# Fitting a minibinder to the ParE toxin

How does a small protein cover a surface where greasy side chains lie beside charged ones? This site on ParE, the toxin of the bacterial parDE type II toxin-antitoxin system, has strands bearing tryptophan and phenylalanine, bordered by acidic and polar groups. Burying the rings is generally favorable, while taking water away from their neighbors has a price.

Nothing here is measured in a lab: the structures are predicted, and each outcome is a computed judgment of the interface.

Target sequence: MATIKLLKRAELELIDACDWYEKQQKGLSGYFRRMIKSSLTLIGSNPELYSKKYNTDLHFTPMSKFPYVIVYWYDSHLDTVFVTSIFHTKRNPEGFESSGGNK

Starting minibinder, 87 residues: MELKVEKAKDKKGKTATKLELDGETAYVSFNADKVKVEELENGRYKVELFKRVPSLPPDEYEVLTITAEKKDGKLVYDVESAEPRKQ

Backbone model:
């Protein structure tokens, strides 16, 4: 089981996401956090499970129930997963460019 | 005595960033497009590893910041941050 460390950007993004979901529905942030923890546990058990993208050492792990992607880097020499970002899929440059009146 | 940083293959044949200081070697599993090295106090080095990531705007890099030093005769490093930065 690799060590999981959330770097500063990912930690702040997680806090922001949790705050947003709790405003949408009481208890939703708790469910989101549990899904994050479940994903990180799977990543720590097999850090190479998710394919790398963009000719990089970064792995992109989409969440099944939330429009978020966990981005991490695995340093095999430290046996540590560094979570660099937890970002909303609509901020992906290849992401969906909605023409609707989304706010 | 200065830290050398270069692209290399690690012991498993994977592309990595090789750190070398005084005959000691360490590998970072981060393949950088550009590297900046700054000598700090007490024989420590700040290393910034820049990687282009298409999910970022074209003028930005994902920057991994590490510190490296010799400790107990071995070259070791610690990861300080990873964040996007303009060139």
């Amino acid at each position: 089981m690799a060590t999981i460390k959330l770097l500063k950007r990912a930690e702040l993004e997680l806090i922001d996401a949790c705050d947003w979901y709790e405003k949408q529905q009481k208890g939703l942030s708790g469910y989101f956090r549990r899904m994050i923890k479940s994903s990180l546990t799977l990543i720590g058990s097999n850090p190479e499970l998710y394919s790398k993208k963009y000719n990089t050492d970064l792995h992109f792990t989409p969440m099944s129930k939330f429009p978020y992607v966990i981005v991490y880097w695995y340093d095999s020499h430290l046996d540590t997963v560094f979570v660099t970002s937890i970002f909303h899929t609509k901020r992906n440059p290849e992401g969906f460019e909605s023409s609707g009146g989304n706010k | 005595m200065e830290l050398k940083v270069e692209k290399a293959k690690d012991k498993k044949g994977k592309t990595a960033t090789k750190l070398e200081l005084d005959g000691e070697t360490a590998y970072v599993s981060f393949n950088a497009d550009k590297v900046k090295v700054e000598e700090l106090e007490n024989g420590r080095y700040k290393v910034e590893l820049f990687k282009r990531v298409p999910s970022l705007p074209p003028d930005e890099y994902e920057v991994l910041t590490i510190t490296a030093e010799k400790k107990d005769g071995k070259l070791v490093y610690d990861v300080e941050s990873a964040e996007p930065r303009k060139q």

Each variant carries mutations in the binder and is built from, and compared with, the running best.

## Strand 7 and its surroundings

Q: The binder's A82, on strand 7, rests against the target's T84. What does A82→L do?

A: It brings a large predicted gain and becomes the running best. L82 now contacts the target's L58 and W73, and the pose shifts. Binder S29 gains backbone hydrogen bonds to the target's D75 and H77, while binder K14 loses its salt bridge to the target's E48. Leucine probably reaches nonpolar surface that alanine is too short to cover, though the new pose may also contribute.

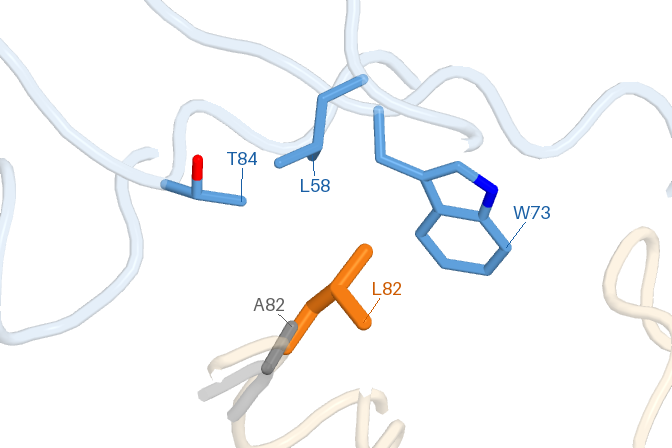
A82→L near target L58, W73 and T84, with the old binder overlaid on the new pose, the old side chain gray, the new one orange and target residues blue. These views use one predicted model apiece and draw its polar contacts as dashes; a bond that most other predictions lack is treated as absent in the text.

Q: Binder Y27, on strand 3, lies against the target's H77. On strand 7, binder Y77 hydrogen-bonds to target D75 and touches target L78, while S81 grazes target L7. How do Y27→Q, Y77→L and S81→V fare together?

A: They are predicted to weaken binding greatly, and the variant cannot be placed reliably on the target. Losing both tyrosines' contacts is a plausible cause, but the three mutations cannot be separated.

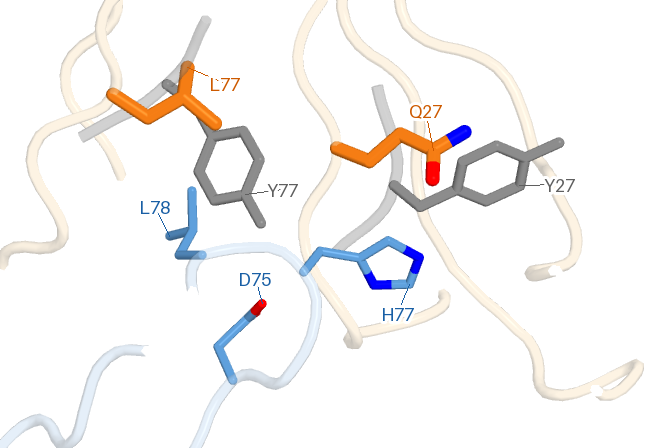
Y27→Q and Y77→L near target D75, H77 and L78.

Q: What about S81→E alone, replacing the serine that only brushes the target's L7?

A: Predicted binding is essentially unchanged, so serine stays. E81 brushes the same leucine. Nearby, binder E83 gains a salt bridge to target R9, and L82 trades target L58 for T84. Position 81 seems peripheral enough to tolerate a charge.

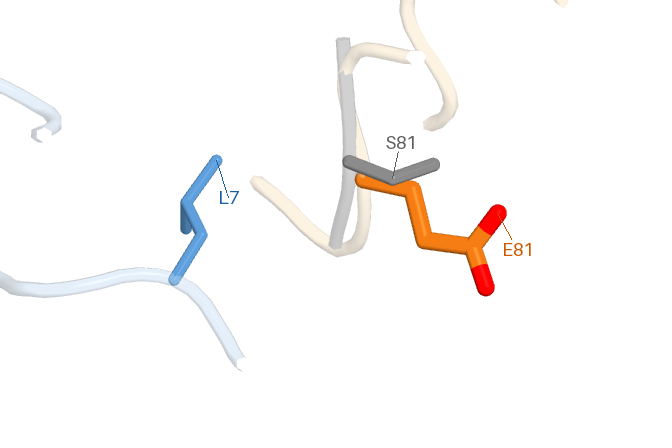
S81→E beside target L7.

Q: Binder V79, also on strand 7, nestles among the target's L7, W73 and F82. What follows from V79→W?

A: The variant underperforms in silico and is dropped. W79 still meets the target's W73 and F82 and hydrogen-bonds to its D75, but loses L7. Binder V28 also parts from target W73, and S29 loses its backbone bond to target H77. The bulky ring probably unsettles neighbors that fit well around valine.

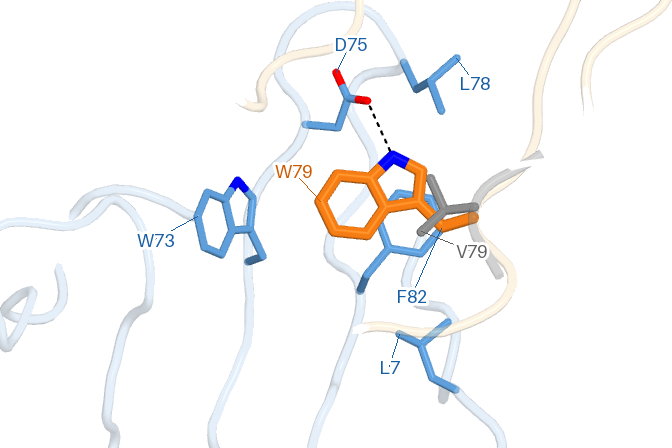
V79→W among target L7, W73, D75, L78 and F82.

## The polar rim and outer surface

Q: Binder S55, in a loop, touches the target's Y54 and hydrogen-bonds to its backbone. Does S55→A change anything?

A: The prediction stays about level, and the mutation is not kept. A55 holds the tyrosine contact without the hydrogen bond, suggesting that this bond adds little. Water can often replace such a partner at an interface's edge.

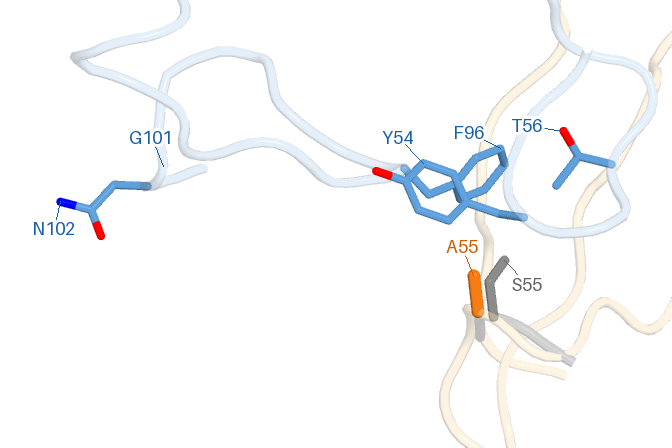
S55→A with target Y54, T56 and F96.

Q: Binder K14, on strand 2, now hardly reaches the target's E48, and binder E62, on strand 6, sits near the similarly charged target D57. What comes of K14→R with E62→N?

A: The pair is predicted to strengthen binding, and both mutations join the running best. R14 forms a salt bridge with target E48 and a hydrogen bond to target S76, while N62 lightly touches target L58. Binder F30 and L82 pick up the target's W73 and T84, respectively. Arginine's broad charged tip may help, as may removing a repulsion, but the credit cannot be divided.

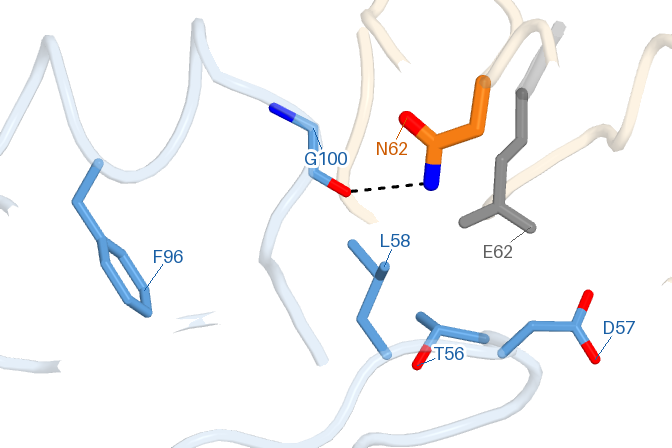
E62→N near target T56, D57 and L58.

Q: Binder E39, on strand 4, has no consistent partner on the target. How does the charge reversal E39→K turn out?

A: It is neutral in silico and is left behind. K39 finds no lasting partner either, so this position probably lies too far from the target for its charge to matter.

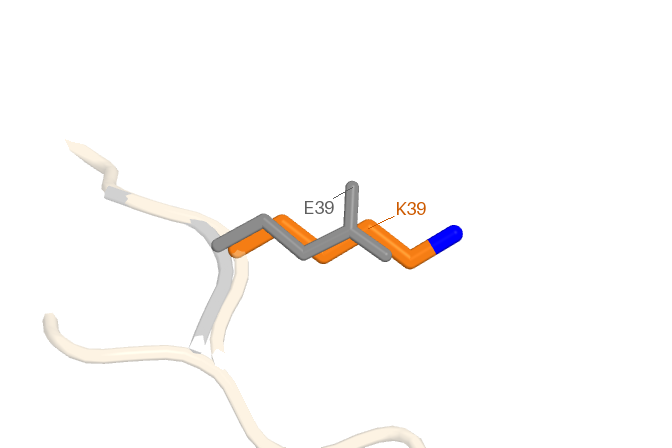
E39→K, with no target residue near enough to draw.

## Around the target's W73

Q: The binder's loop residue V53 leans on target T56, and its L64, on strand 6, meets target W73. What happens with V53→E and L64→F?

A: The result is a large predicted loss, with no dependable pose to inspect. A new acid near the target's D57 could be unfavorable, and so could a larger ring against its tryptophan. This variant cannot distinguish the two.

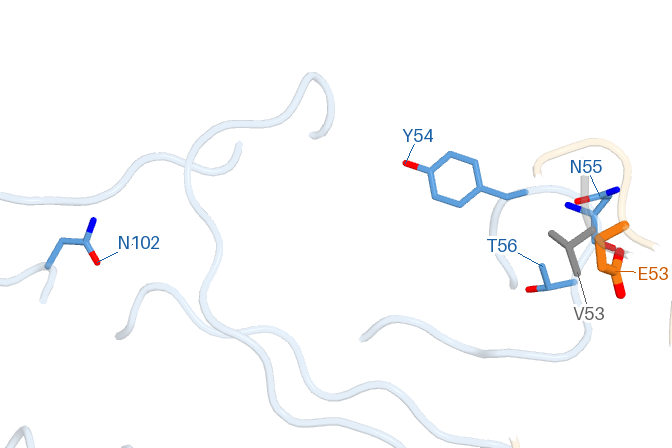
V53→E near target Y54, N55 and T56.

Q: Binder A16, on strand 2, skims the target's H77, while V28, on strand 3, and L64 both contact target W73. What do A16→N, V28→N and L64→M produce?

A: This variant underperforms badly in silico. N16 gains a hydrogen bond to target H77 and M64 keeps the tryptophan contact, but N28 makes only glancing contacts. Binder S29 loses its backbone bonds to target W73 and D75. A polar residue at 28 may disturb both packing and backbone pairing, although the other mutations could share the blame.

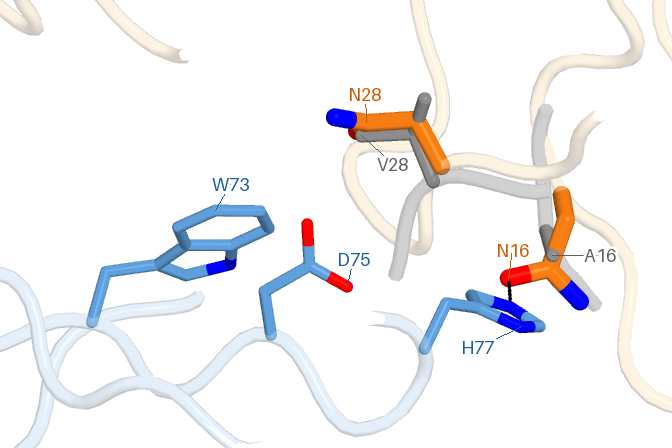
V28→N and A16→N beside target W73, D75 and H77.

Q: Binder R14 bonds with the target's E48 and S76, and L82 covers the target's L58, W73 and T84. Where do R14→Q and L82→V lead?

A: To a predicted loss, so neither is kept. Q14 has no stable contact, whereas V82 touches the same residues as leucine. The contacts point toward the missing arginine interactions, though valine may also fill its space less completely.

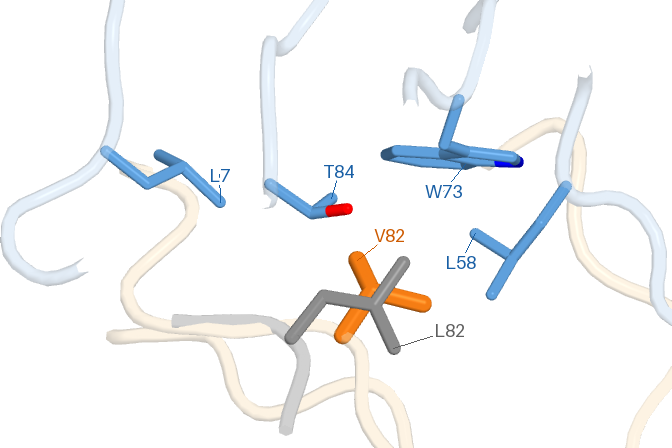
L82→V with target L7, L58, W73 and T84.

Q: What does L64→F do by itself, replacing the leucine that lies against the target's W73?

A: It is predicted to weaken binding sharply. F64 touches both W73 and F82 on the target, but the pose moves. Binder V28 loses target W73, S29 loses its backbone bond to target D75, and F30 leaves target D57. The rigid ring apparently makes room for itself at its neighbors' expense. This mutation could account for the earlier loss alongside V53→E, whose own effect remains unknown.

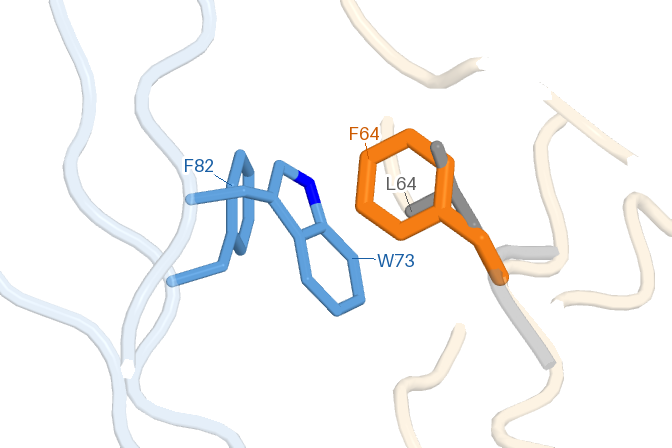
L64→F beside target W73 and F82, with the old binder overlaid on the new pose.

## The edge near the target's tail

Q: Three binder residues make only faint contact: loop residue P54 with target N55, N62 with target L58, and strand 7's P84 with target R9. How do P54→H, N62→V and P84→A perform?

A: They give a large predicted loss. H54 has no steady partner, V62 grazes target F96, and A84 rests on target G95. The contacts do not explain a drop this big. Prolines restrict the backbone, so replacing two might loosen the binder's shape.

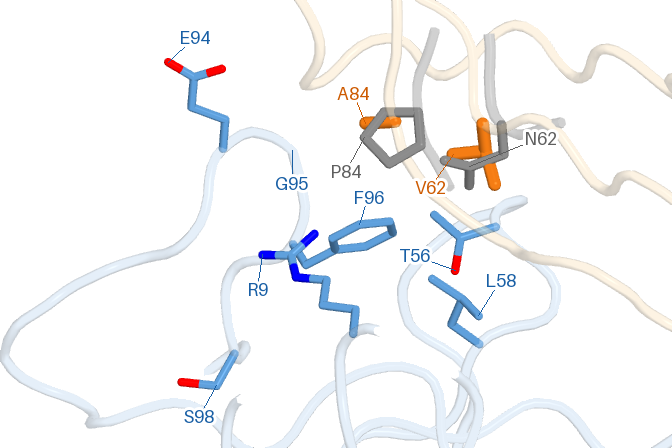
P84→A and N62→V near target R9, L58, G95 and F96.

## Strand 3 and the nearby loops

Q: Binder V28 sits against the target's W73. What is the effect of V28→I?

A: Computed binding holds about steady, and valine stays. I28 makes the same contact, suggesting that a slightly larger branched hydrocarbon fits here but has little extra to offer.

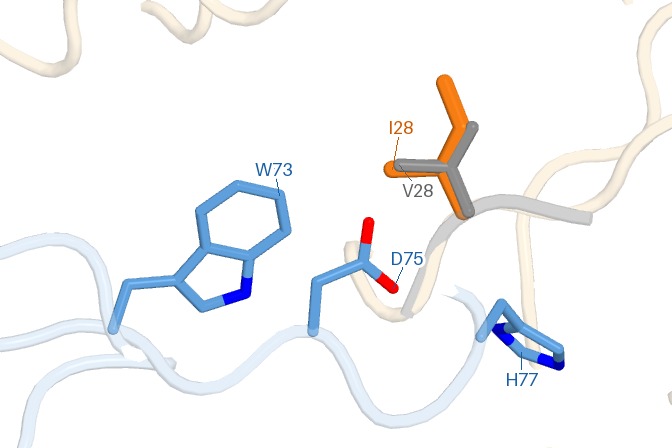
V28→I with target W73, D75 and H77.

Q: Binder D10, on strand 1, touches target H77, and V28 still meets target W73. What about D10→K with V28→N?

A: The combination underperforms in silico. K10 loses regular contact, while N28 stays against the tryptophan and hydrogen-bonds to target D75. Binder R14 loses its salt bridge, and S29 its backbone bond to target W73. Both variants containing N28 thus disturb the adjacent backbone pairing, which casts suspicion on asparagine without isolating it.

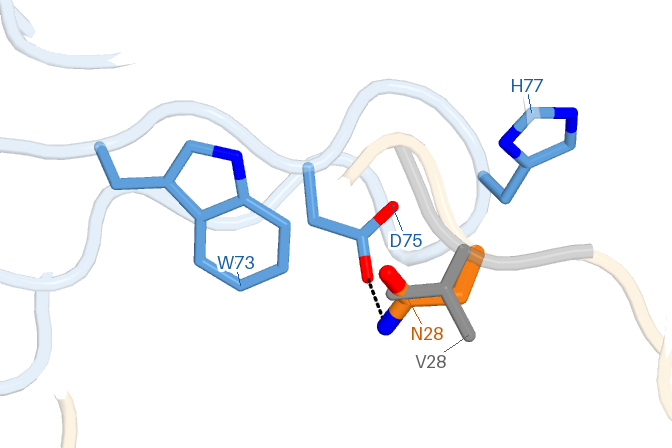
V28→N with target W73, D75 and H77.

Q: The binder's loop residue K12 makes no sustained contact with the target. Does K12→N matter?

A: There is no appreciable predicted change, and the running best stands. N12 is equally unengaged, as expected for a position outside the interface.

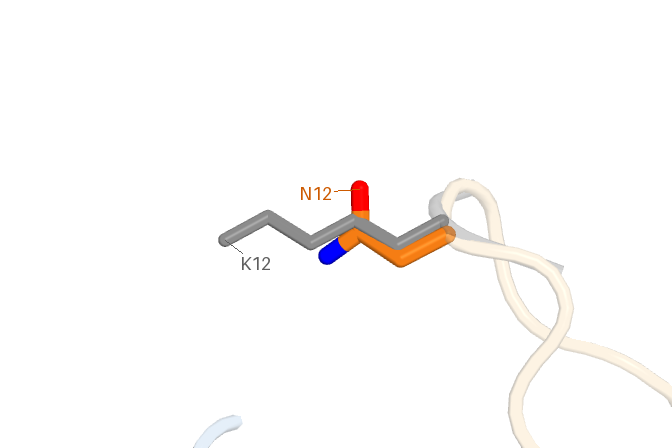
K12→N, with no target residue within drawing range.

Q: Binder N31, in a loop, just reaches the target's D57, and N62 brushes target L58. What results from N31→D and N62→E?

A: Together they are predicted to weaken binding. D31 has no persistent contact, E62 again sits close to target D57, and binder F30 loses target W73. Repulsion from that aspartate is a reasonable inference and agrees with the earlier gain when E62 was replaced, though neither variant changes position 62 alone.

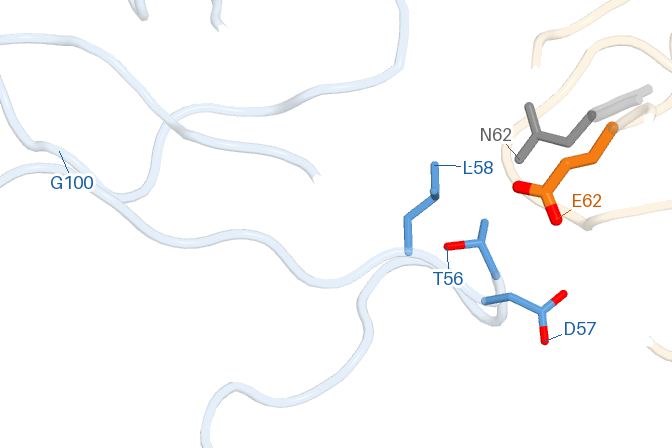
N62→E near target T56, D57 and L58.

Q: Binder M1, at the chain's start, and T17, on strand 2, lack steady target contacts. The loop residue S29 bonds through its backbone to the target's W73 and D75, and through its side chain to the target's D75, S76 and H77. What do M1→G, T17→A and S29→G do?

A: The variant outperforms the running best in silico, and all three mutations are kept. G1 and A17 remain unengaged. G29 gives up the side-chain bonds, keeps the backbone ones and adds a backbone bond to target H77, while binder P54 settles against target N55. Glycine's small size and flexibility may let the backbones pair more comfortably. It is the likeliest contributor, but indirect effects of the other two are possible.

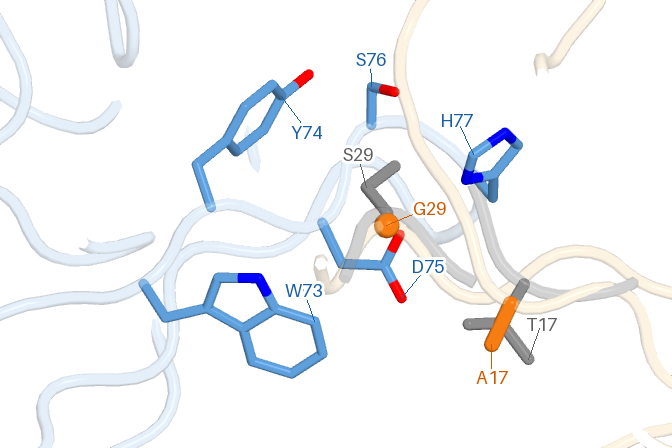
S29→G and T17→A with the target stretch from W73 to H77.

## The whole interface

That last variant is the best overall, with a confidently modelled interface and a large predicted gain over the start. It carries M1→G, K14→R, T17→A, S29→G, E62→N and A82→L.

Final sequence: GELKVEKAKDKKGRTAAKLELDGETAYVGFNADKVKVEELENGRYKVELFKRVPSLPPDEYNVLTITAEKKDGKLVYDVESLEPRKQ

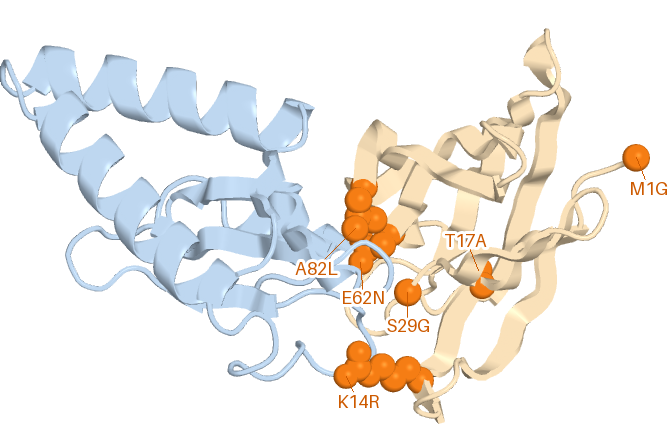
The final complex, with the target pale blue, the binder pale orange and side chains that differ from the start as orange spheres.

## What this target wants from a binder

The predictions favor medium-sized hydrocarbon side chains around the target's W73: valine or isoleucine at binder position 28, leucine at 64, valine at 79 and leucine at 82, with F30 alongside. Leucine at 82 is the only gain traced to a single mutation.

Along the target's W73 to H77 stretch, they favor backbone hydrogen bonds from binder position 29, where glycine serves well. Binder D10 and Y27 meet the target's H77, and binder Y77 meets its D75 and L78. At the rim, the preferred designs have arginine at 14 facing target E48 and neutral asparagine at 31 and 62 near target D57. These preferences rest on combined mutations, so they are less certain.

The predictions argue against large aromatics at binder positions 64 and 79 and, more tentatively, against a polar residue at 28, acids near the target's D57, and replacing the interface tyrosines or prolines. A new contact here seems most useful when it leaves the neighboring packing and backbone pairing in place.